Student: A tryptophan sits on a helix in the middle of this site, on a RelE/ParE family type II toxin from Phenylobacterium.

The target: MSWEVRRTRRAEADLVDIWIYIAADSPAAAERVILKLEAAEGRLAEFPEMAPLREDLLPGVRAWAVGDYLIFYRVEPDAVEILRILHGARDLDDLIGG

The starting nanobody: QVQLVESGGGLVQAGGSLRLSCAASGRTFSILLMGWFRQAPGKERDIVAAIRNFDGNIYYADSVKGRFTISRDNAKNTVYLQMNSLKPEDTAVYYCNALETLRRPGRLGASWGQGTQVTVSS

Numbering each chain sequentially, how do they meet?

Tutor: All structures and binding effects here are computed, not measured. The target's Trp19 contacts the binder's Leu33 in CDR1, Asn97, Leu99 and Ala110 in CDR3, and framework Trp112. Nonpolar Val16 and Ile20 lie nearby, with charged residues around the edges.

Student: True or false: valine in place of Leu32 in CDR1, with proline in place of Gly106 and isoleucine in place of Leu108 in CDR3, would cost the binder some binding.

Tutor: False; predicted binding rises, and this variant becomes the running best. Pro106 keeps the backbone hydrogen bond to the target's Arg7 and now rests against Val5 and Arg7, perhaps also stiffening the loop. Val32 and Ile108 keep their predecessors' partners, and the binder's Thr101 gains a hydrogen bond to Glu12. No substitution can take sole credit.

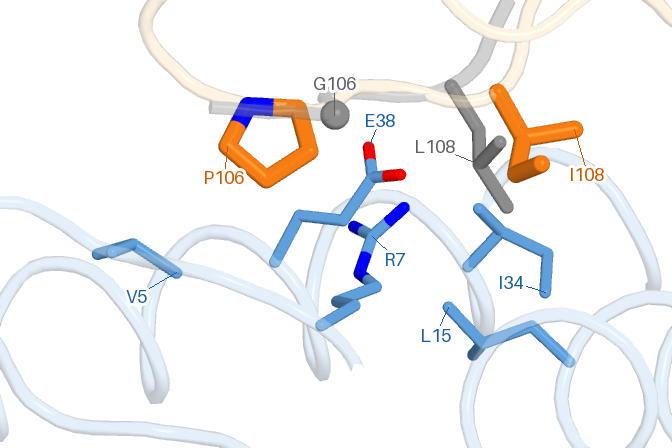
Isoleucine in place of Leu108 and proline in place of Gly106, with old side chains gray, new ones orange, and target Val5, Arg7, Leu15, Ile34 and Glu38 blue. Only one of the repeated predictions is pictured each time, with dashes for its possible hydrogen bonds; the text goes by what most predictions agree on, which may be fewer bonds.

Student: Characterise the outcome of isoleucine in place of Val32, proline in place of Leu99 and valine in place of Pro106.

Tutor: Severely impaired binding is predicted, with no reliable placement on the target. Leu99 normally lies against the target's Trp19, and proline there might distort the backbone, but either other substitution could contribute.

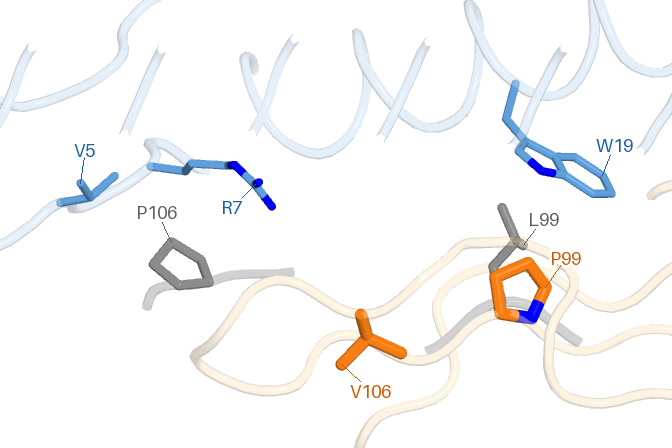
Valine in place of Pro106 and proline in place of Leu99, laid onto the earlier pose by target Val5, Arg7 and Trp19.

Student: Is it harmful or helpful to put tryptophan in place of Phe54 in CDR2, isoleucine in place of Leu99 and aspartate in place of Thr101?

Tutor: Very harmful, the prediction suggests. Trp54 adds contact with the target's Val16, and Ile99 still meets Trp19. Asp101 forms a salt bridge with Arg7 but replaces the hydrogen bond to Glu12 with a close approach of negative charges. That repulsion is a plausible culprit.

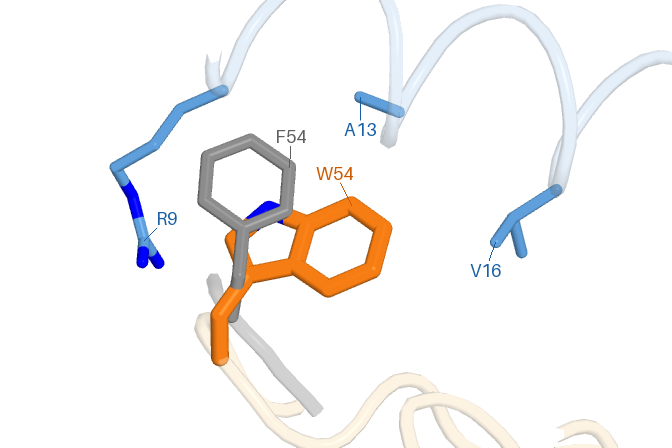
Tryptophan in place of Phe54, near target Arg9, Ala13 and Val16.

Student: Is the variant with lysine in place of Arg52 in CDR2, serine in place of Glu100 and serine in place of Thr101 an improvement or a regression?

Tutor: A predicted improvement, and the new running best. Lys52 preserves the salt bridge to the target's Asp17 and the contact with Val16, and also reaches Ile20. Ser101 still hydrogen-bonds to Glu12, while position 100 has no lasting contact either way. Their shares of the gain can't be separated.

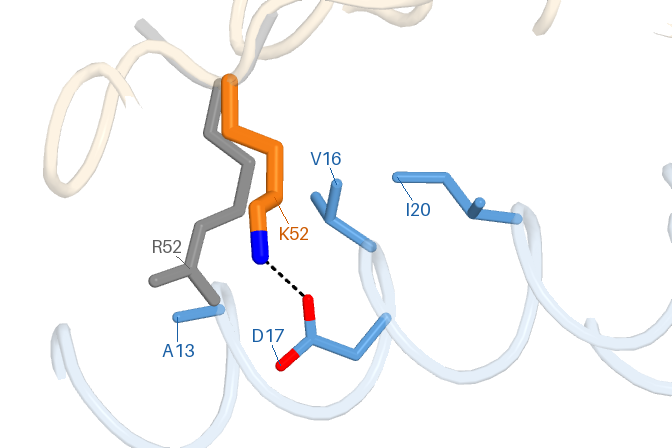
Lysine in place of Arg52, beside target Val16, Asp17 and Ile20.

Student: Should I prioritize serine in place of Leu33 when choosing binders to make?

Tutor: No; predicted binding falls sharply, and no dependable complex emerges. Leu33 spans the target's Val16, Trp19 and Ile20. Small, polar serine presumably leaves that hydrophobic patch uncovered.

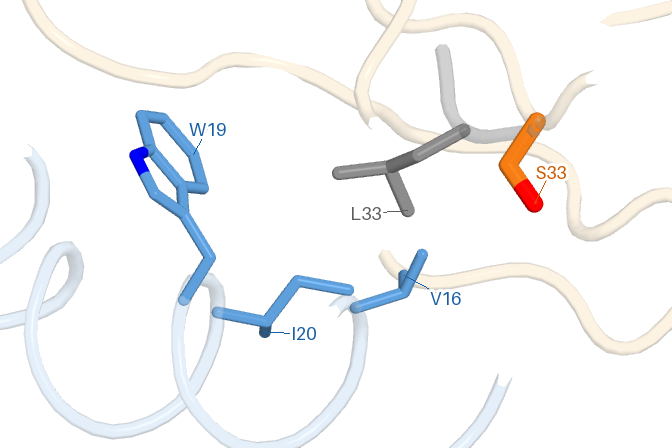
Serine in place of Leu33, facing target Val16, Trp19 and Ile20.

Student: True or false: isoleucine in place of Gly109 in CDR3 would weaken binding.

Tutor: False; it gains predicted binding and becomes the running best. Neither residue consistently touches the target, so contacts don't explain this. Replacing a flexible glycine might steady the loop.

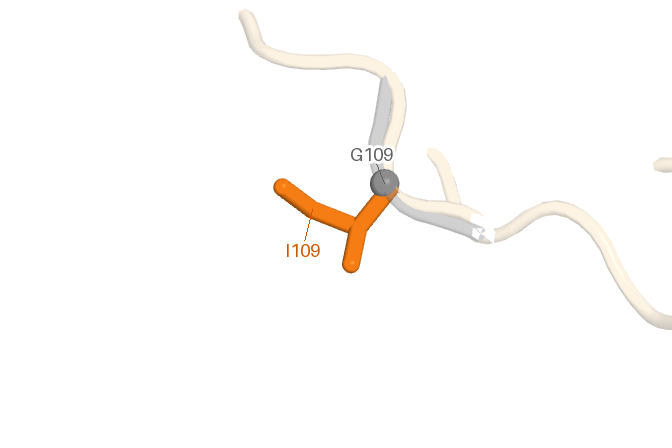
Isoleucine in place of Gly109, with no target residue close enough to draw.

Student: Characterise the outcome of glutamate in place of Lys52, glycine in place of Pro106 and leucine in place of Ile108.

Tutor: Greatly impaired binding, as modelled. Glu52 puts a negative charge beside the target's Asp17, where the salt bridge was, and loses Ile20. Gly106 gives up Val5 and the hydrogen bond to Arg7, while Leu108 keeps the same partners. Both the charge reversal and a looser loop could matter.

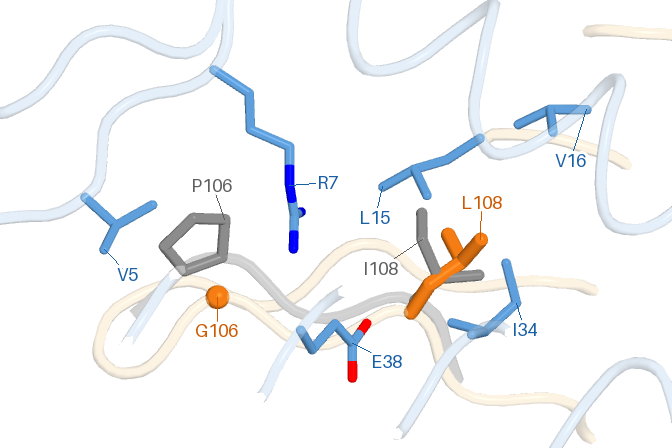
Leucine in place of Ile108 and glycine in place of Pro106, near target Val5, Arg7, Leu15, Ile34 and Glu38.

Student: Are leucine in place of Ser101, leucine in place of Arg103 and glycine in place of Ile108, all in CDR3, harmful or helpful?

Tutor: Apparently very harmful to computed binding. Gly108 loses the target's Leu15 and Ile34 and the backbone hydrogen bond to Glu38, and Leu101 cannot keep serine's bond to Glu12. The leucines find new contacts, including Arg7, and the binder's Ile109 reaches Ile34, but this seems poor compensation.

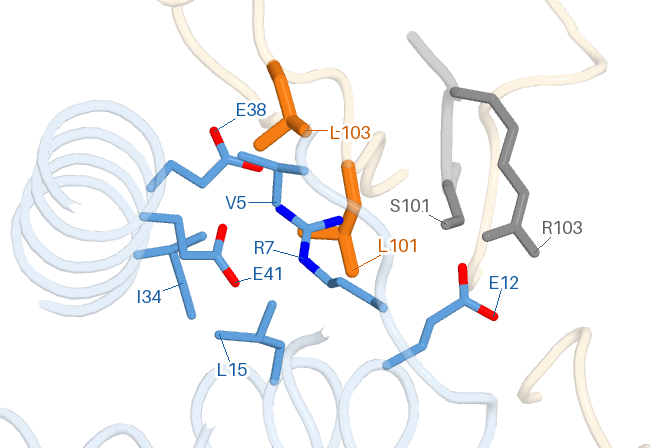
Leucine in place of Ser101 and of Arg103, near target Val5, Arg7, Glu12 and Leu15.

Student: Is the variant with tyrosine in place of Val32, histidine in place of Phe54 and glutamate in place of Ala110 an improvement or a regression?

Tutor: A large predicted regression, with no trustworthy binding position. Tyrosine may crowd the target's Val16, and glutamate would bring like charge toward Glu31, which Ala110 touches. Both explanations are guesses.

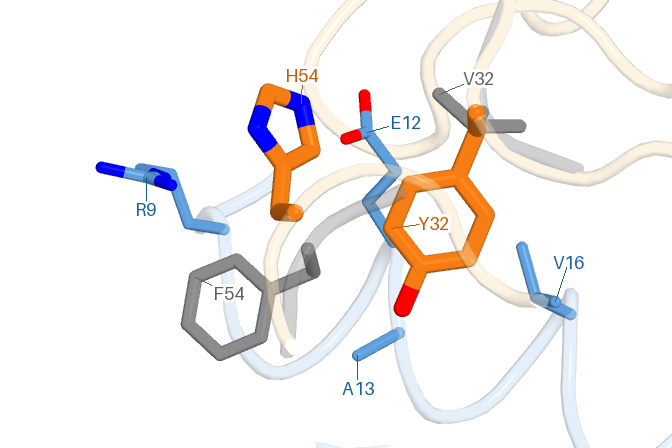
Tyrosine in place of Val32 and histidine in place of Phe54, laid onto the earlier pose by target Arg9, Ala13 and Val16.

Student: Should I prioritize lysine in place of Leu33, phenylalanine in place of Leu99 and glutamine in place of Arg104?

Tutor: No; expected binding drops steeply, and the binder's placement becomes uncertain. Both leucines against the target's Trp19 change, one to a charged residue and one to a bulkier ring. Glutamine also cannot maintain Arg104's salt bridge to the target's Glu4.

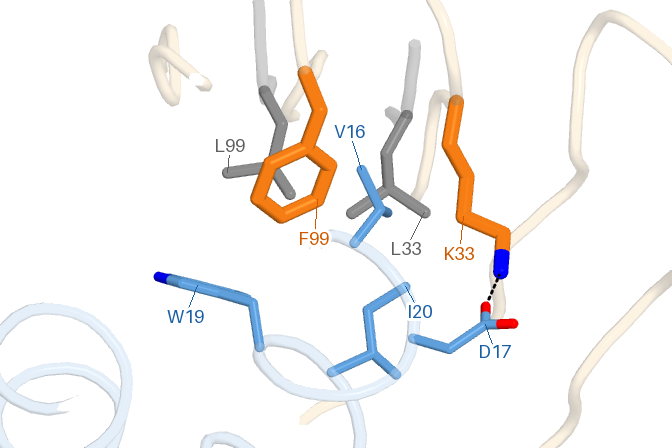
Lysine in place of Leu33 and phenylalanine in place of Leu99, by target Val16, Trp19 and Ile20.

Student: True or false: glycine in place of Leu99, alone, would cost binding.

Tutor: True, much predicted binding is lost, and no convincing complex forms. Glycine has no side chain to cover the target's Trp19 and may loosen CDR3. This variant shows that position 99 matters by itself.

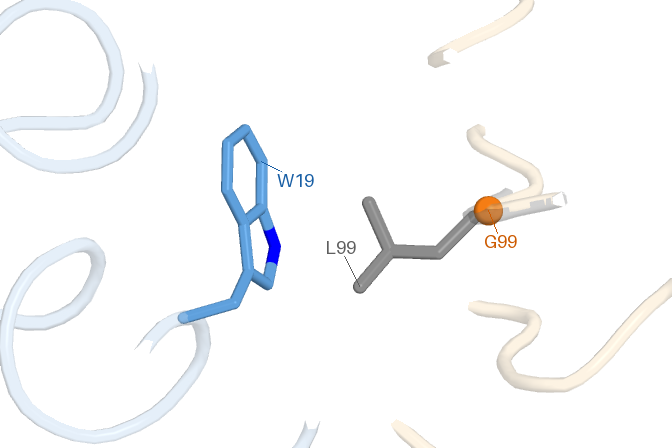
Glycine in place of Leu99, opposite target Trp19.

Student: Characterise the outcome of tryptophan in place of Leu33, tryptophan in place of Tyr59 and methionine in place of Asn97.

Tutor: Impaired binding is predicted. Met97 still meets the target's Trp19, but Trp33 loses it, as does the binder's Trp112. Trp59 no longer holds onto Ile20. The extra bulk may spoil the fit, suggesting that hydrophobicity alone is not enough.

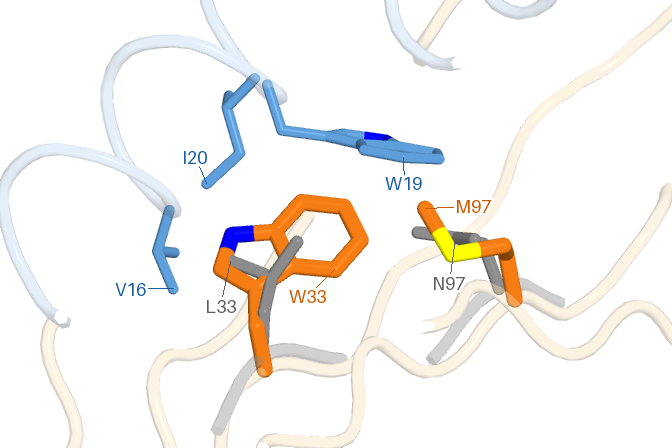
Tryptophan in place of Leu33 and methionine in place of Asn97, around target Val16, Trp19 and Ile20.

Student: Is lysine in place of Arg103 harmful or helpful?

Tutor: Neither, apparently, for predicted binding, so the running best stays. Arg103 has no persistent target contact, whereas lysine forms a salt bridge with Glu12. An exposed ion pair may barely repay the cost of shedding water.

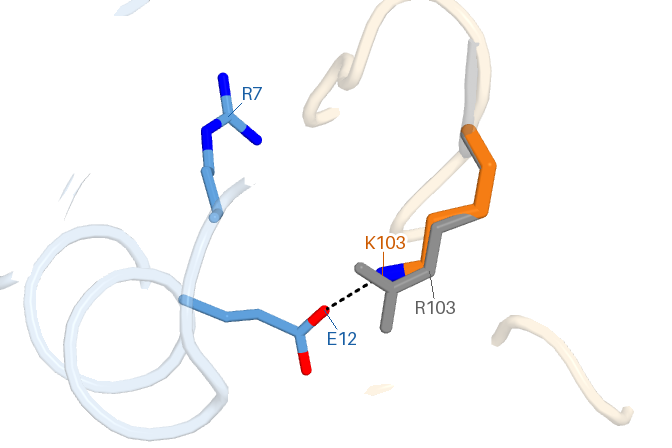
Lysine in place of Arg103, near target Arg7 and Glu12.

Student: Is tyrosine in place of Arg107 in CDR3 an improvement or a regression?

Tutor: A modelled regression. The salt bridge to the target's Glu38 goes, and tyrosine only grazes Arg7 and Glu38. The binder's Ile108 also loses Leu15, and Ala110 loses Glu31, so the arginine probably helps seat this stretch of loop.

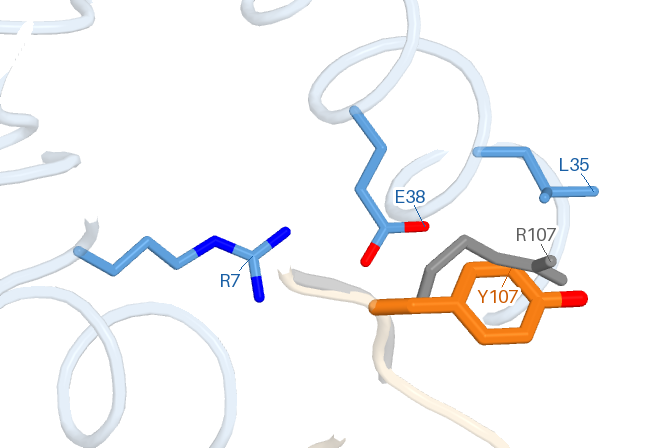
Tyrosine in place of Arg107, near target Arg7, Leu35 and Glu38.

Student: Should I prioritize tryptophan in place of Phe54, histidine in place of Ser101 and glutamate in place of Pro106?

Tutor: No; computed binding falls. Trp54 adds the target's Ala13, His101 hydrogen-bonds to Arg7 as well as Glu12, and Glu106 lies along Val5, Arg6 and Arg7. Yet position 106 loses its backbone bond to Arg7, and the binder's Leu33 loses Trp19. Those losses may outweigh the additions.

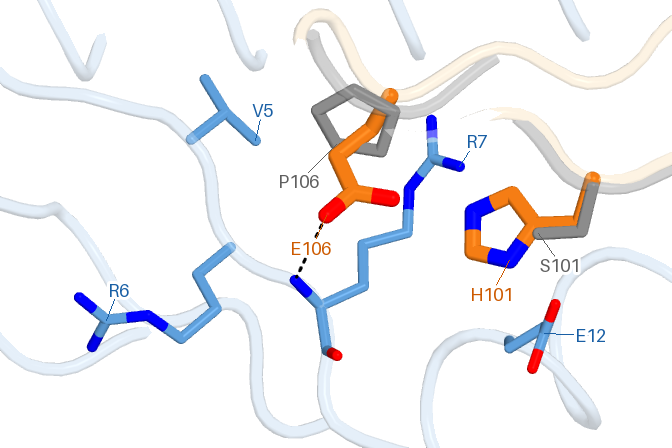
Glutamate in place of Pro106 and histidine in place of Ser101, by target Val5, Arg6, Arg7 and Glu12.

Student: True or false: leucine in place of Lys52, glutamine in place of Phe54 and tyrosine in place of Pro106 would cost binding.

Tutor: True, and the predicted loss is large. Leu52 forfeits the target's Asp17 and Ile20, Gln54 only brushes Arg9, and Tyr106 lacks the backbone bond to Arg7. The binder's Leu33 and Trp112 both lose Trp19, so the disruption reaches the center.

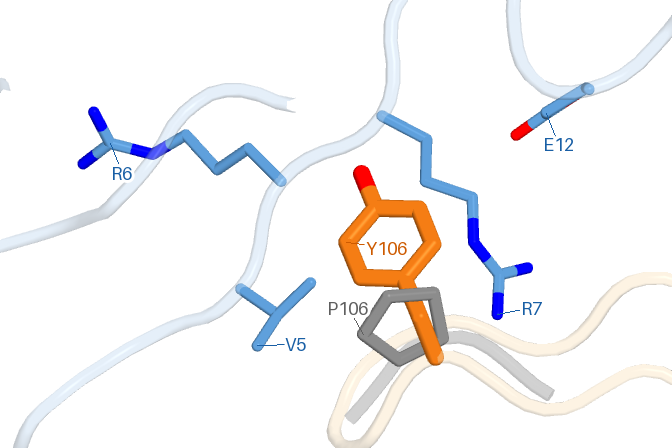
Tyrosine in place of Pro106, near target Val5, Arg6 and Arg7.

Student: Characterise the outcome of asparagine in place of Tyr59, at the edge of CDR2.

Tutor: Predicted binding is essentially unchanged, and the running best stands. Asparagine still touches the target's Ile20, although the binder's Lys52 no longer does. The ring seems dispensable.

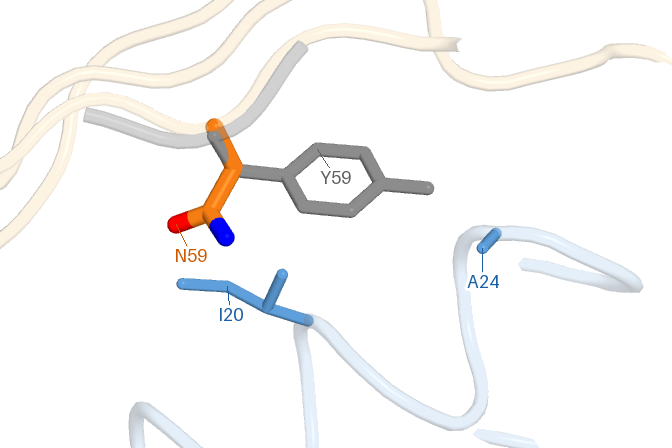
Asparagine in place of Tyr59, near target Ile20 and Ala24.

Student: Is leucine in place of Phe54 harmful or helpful?

Tutor: Apparently neither; expected binding is on par, and it isn't carried forward. The contact with the target's Arg9 disappears, suggesting that it contributes little.

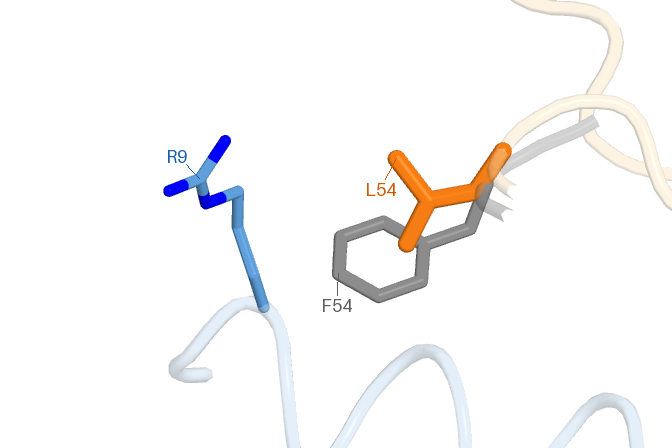
Leucine in place of Phe54, near target Arg9.

Student: Which design is best overall?

Tutor: The one carrying Val32, Lys52, Ser100, Ser101, Pro106, Ile108 and Ile109. Its interface is confidently modelled, and it is predicted to bind far better than the start.

Its sequence: QVQLVESGGGLVQAGGSLRLSCAASGRTFSIVLMGWFRQAPGKERDIVAAIKNFDGNIYYADSVKGRFTISRDNAKNTVYLQMNSLKPEDTAVYYCNALSSLRRPPRIIASWGQGTQVTVSS

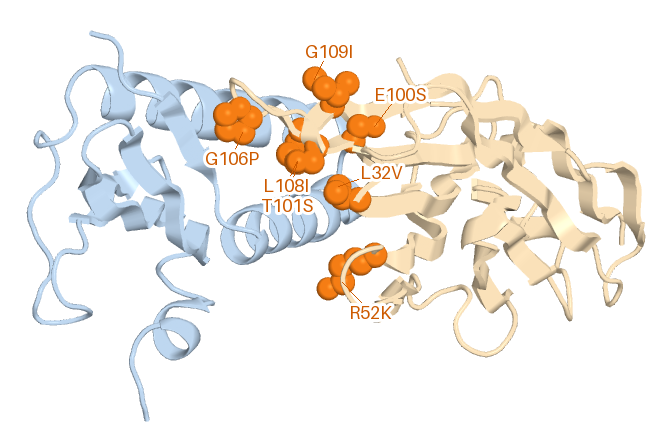
The whole final complex, target pale blue and binder pale orange, with side chains that differ from the start as orange spheres.

Student: What does this target want from a binder?

Tutor: The predictions favor medium-sized hydrophobic side chains over the target's Val16, Trp19 and Ile20, especially the binder's Leu33 and Leu99, with framework Phe37 and Trp112 also against Trp19. In CDR3, they favor isoleucine over glycine at 109, and designs with Pro106 against Val5 and Arg7 and Ile108 against Leu15 and Ile34.

Around the edge, they favor positive charge at binder position 107 for Glu38 and, less certainly, at 52 for Asp17 and 104 for Glu4, plus a small hydroxyl side chain at 101 for Glu12. Positions 54, 59 and 103 tolerate some change.

They argue against stripping away the leucine at 33 or 99 and, from combined substitutions only, against bulky rings there or acidic side chains facing the target's carboxylates.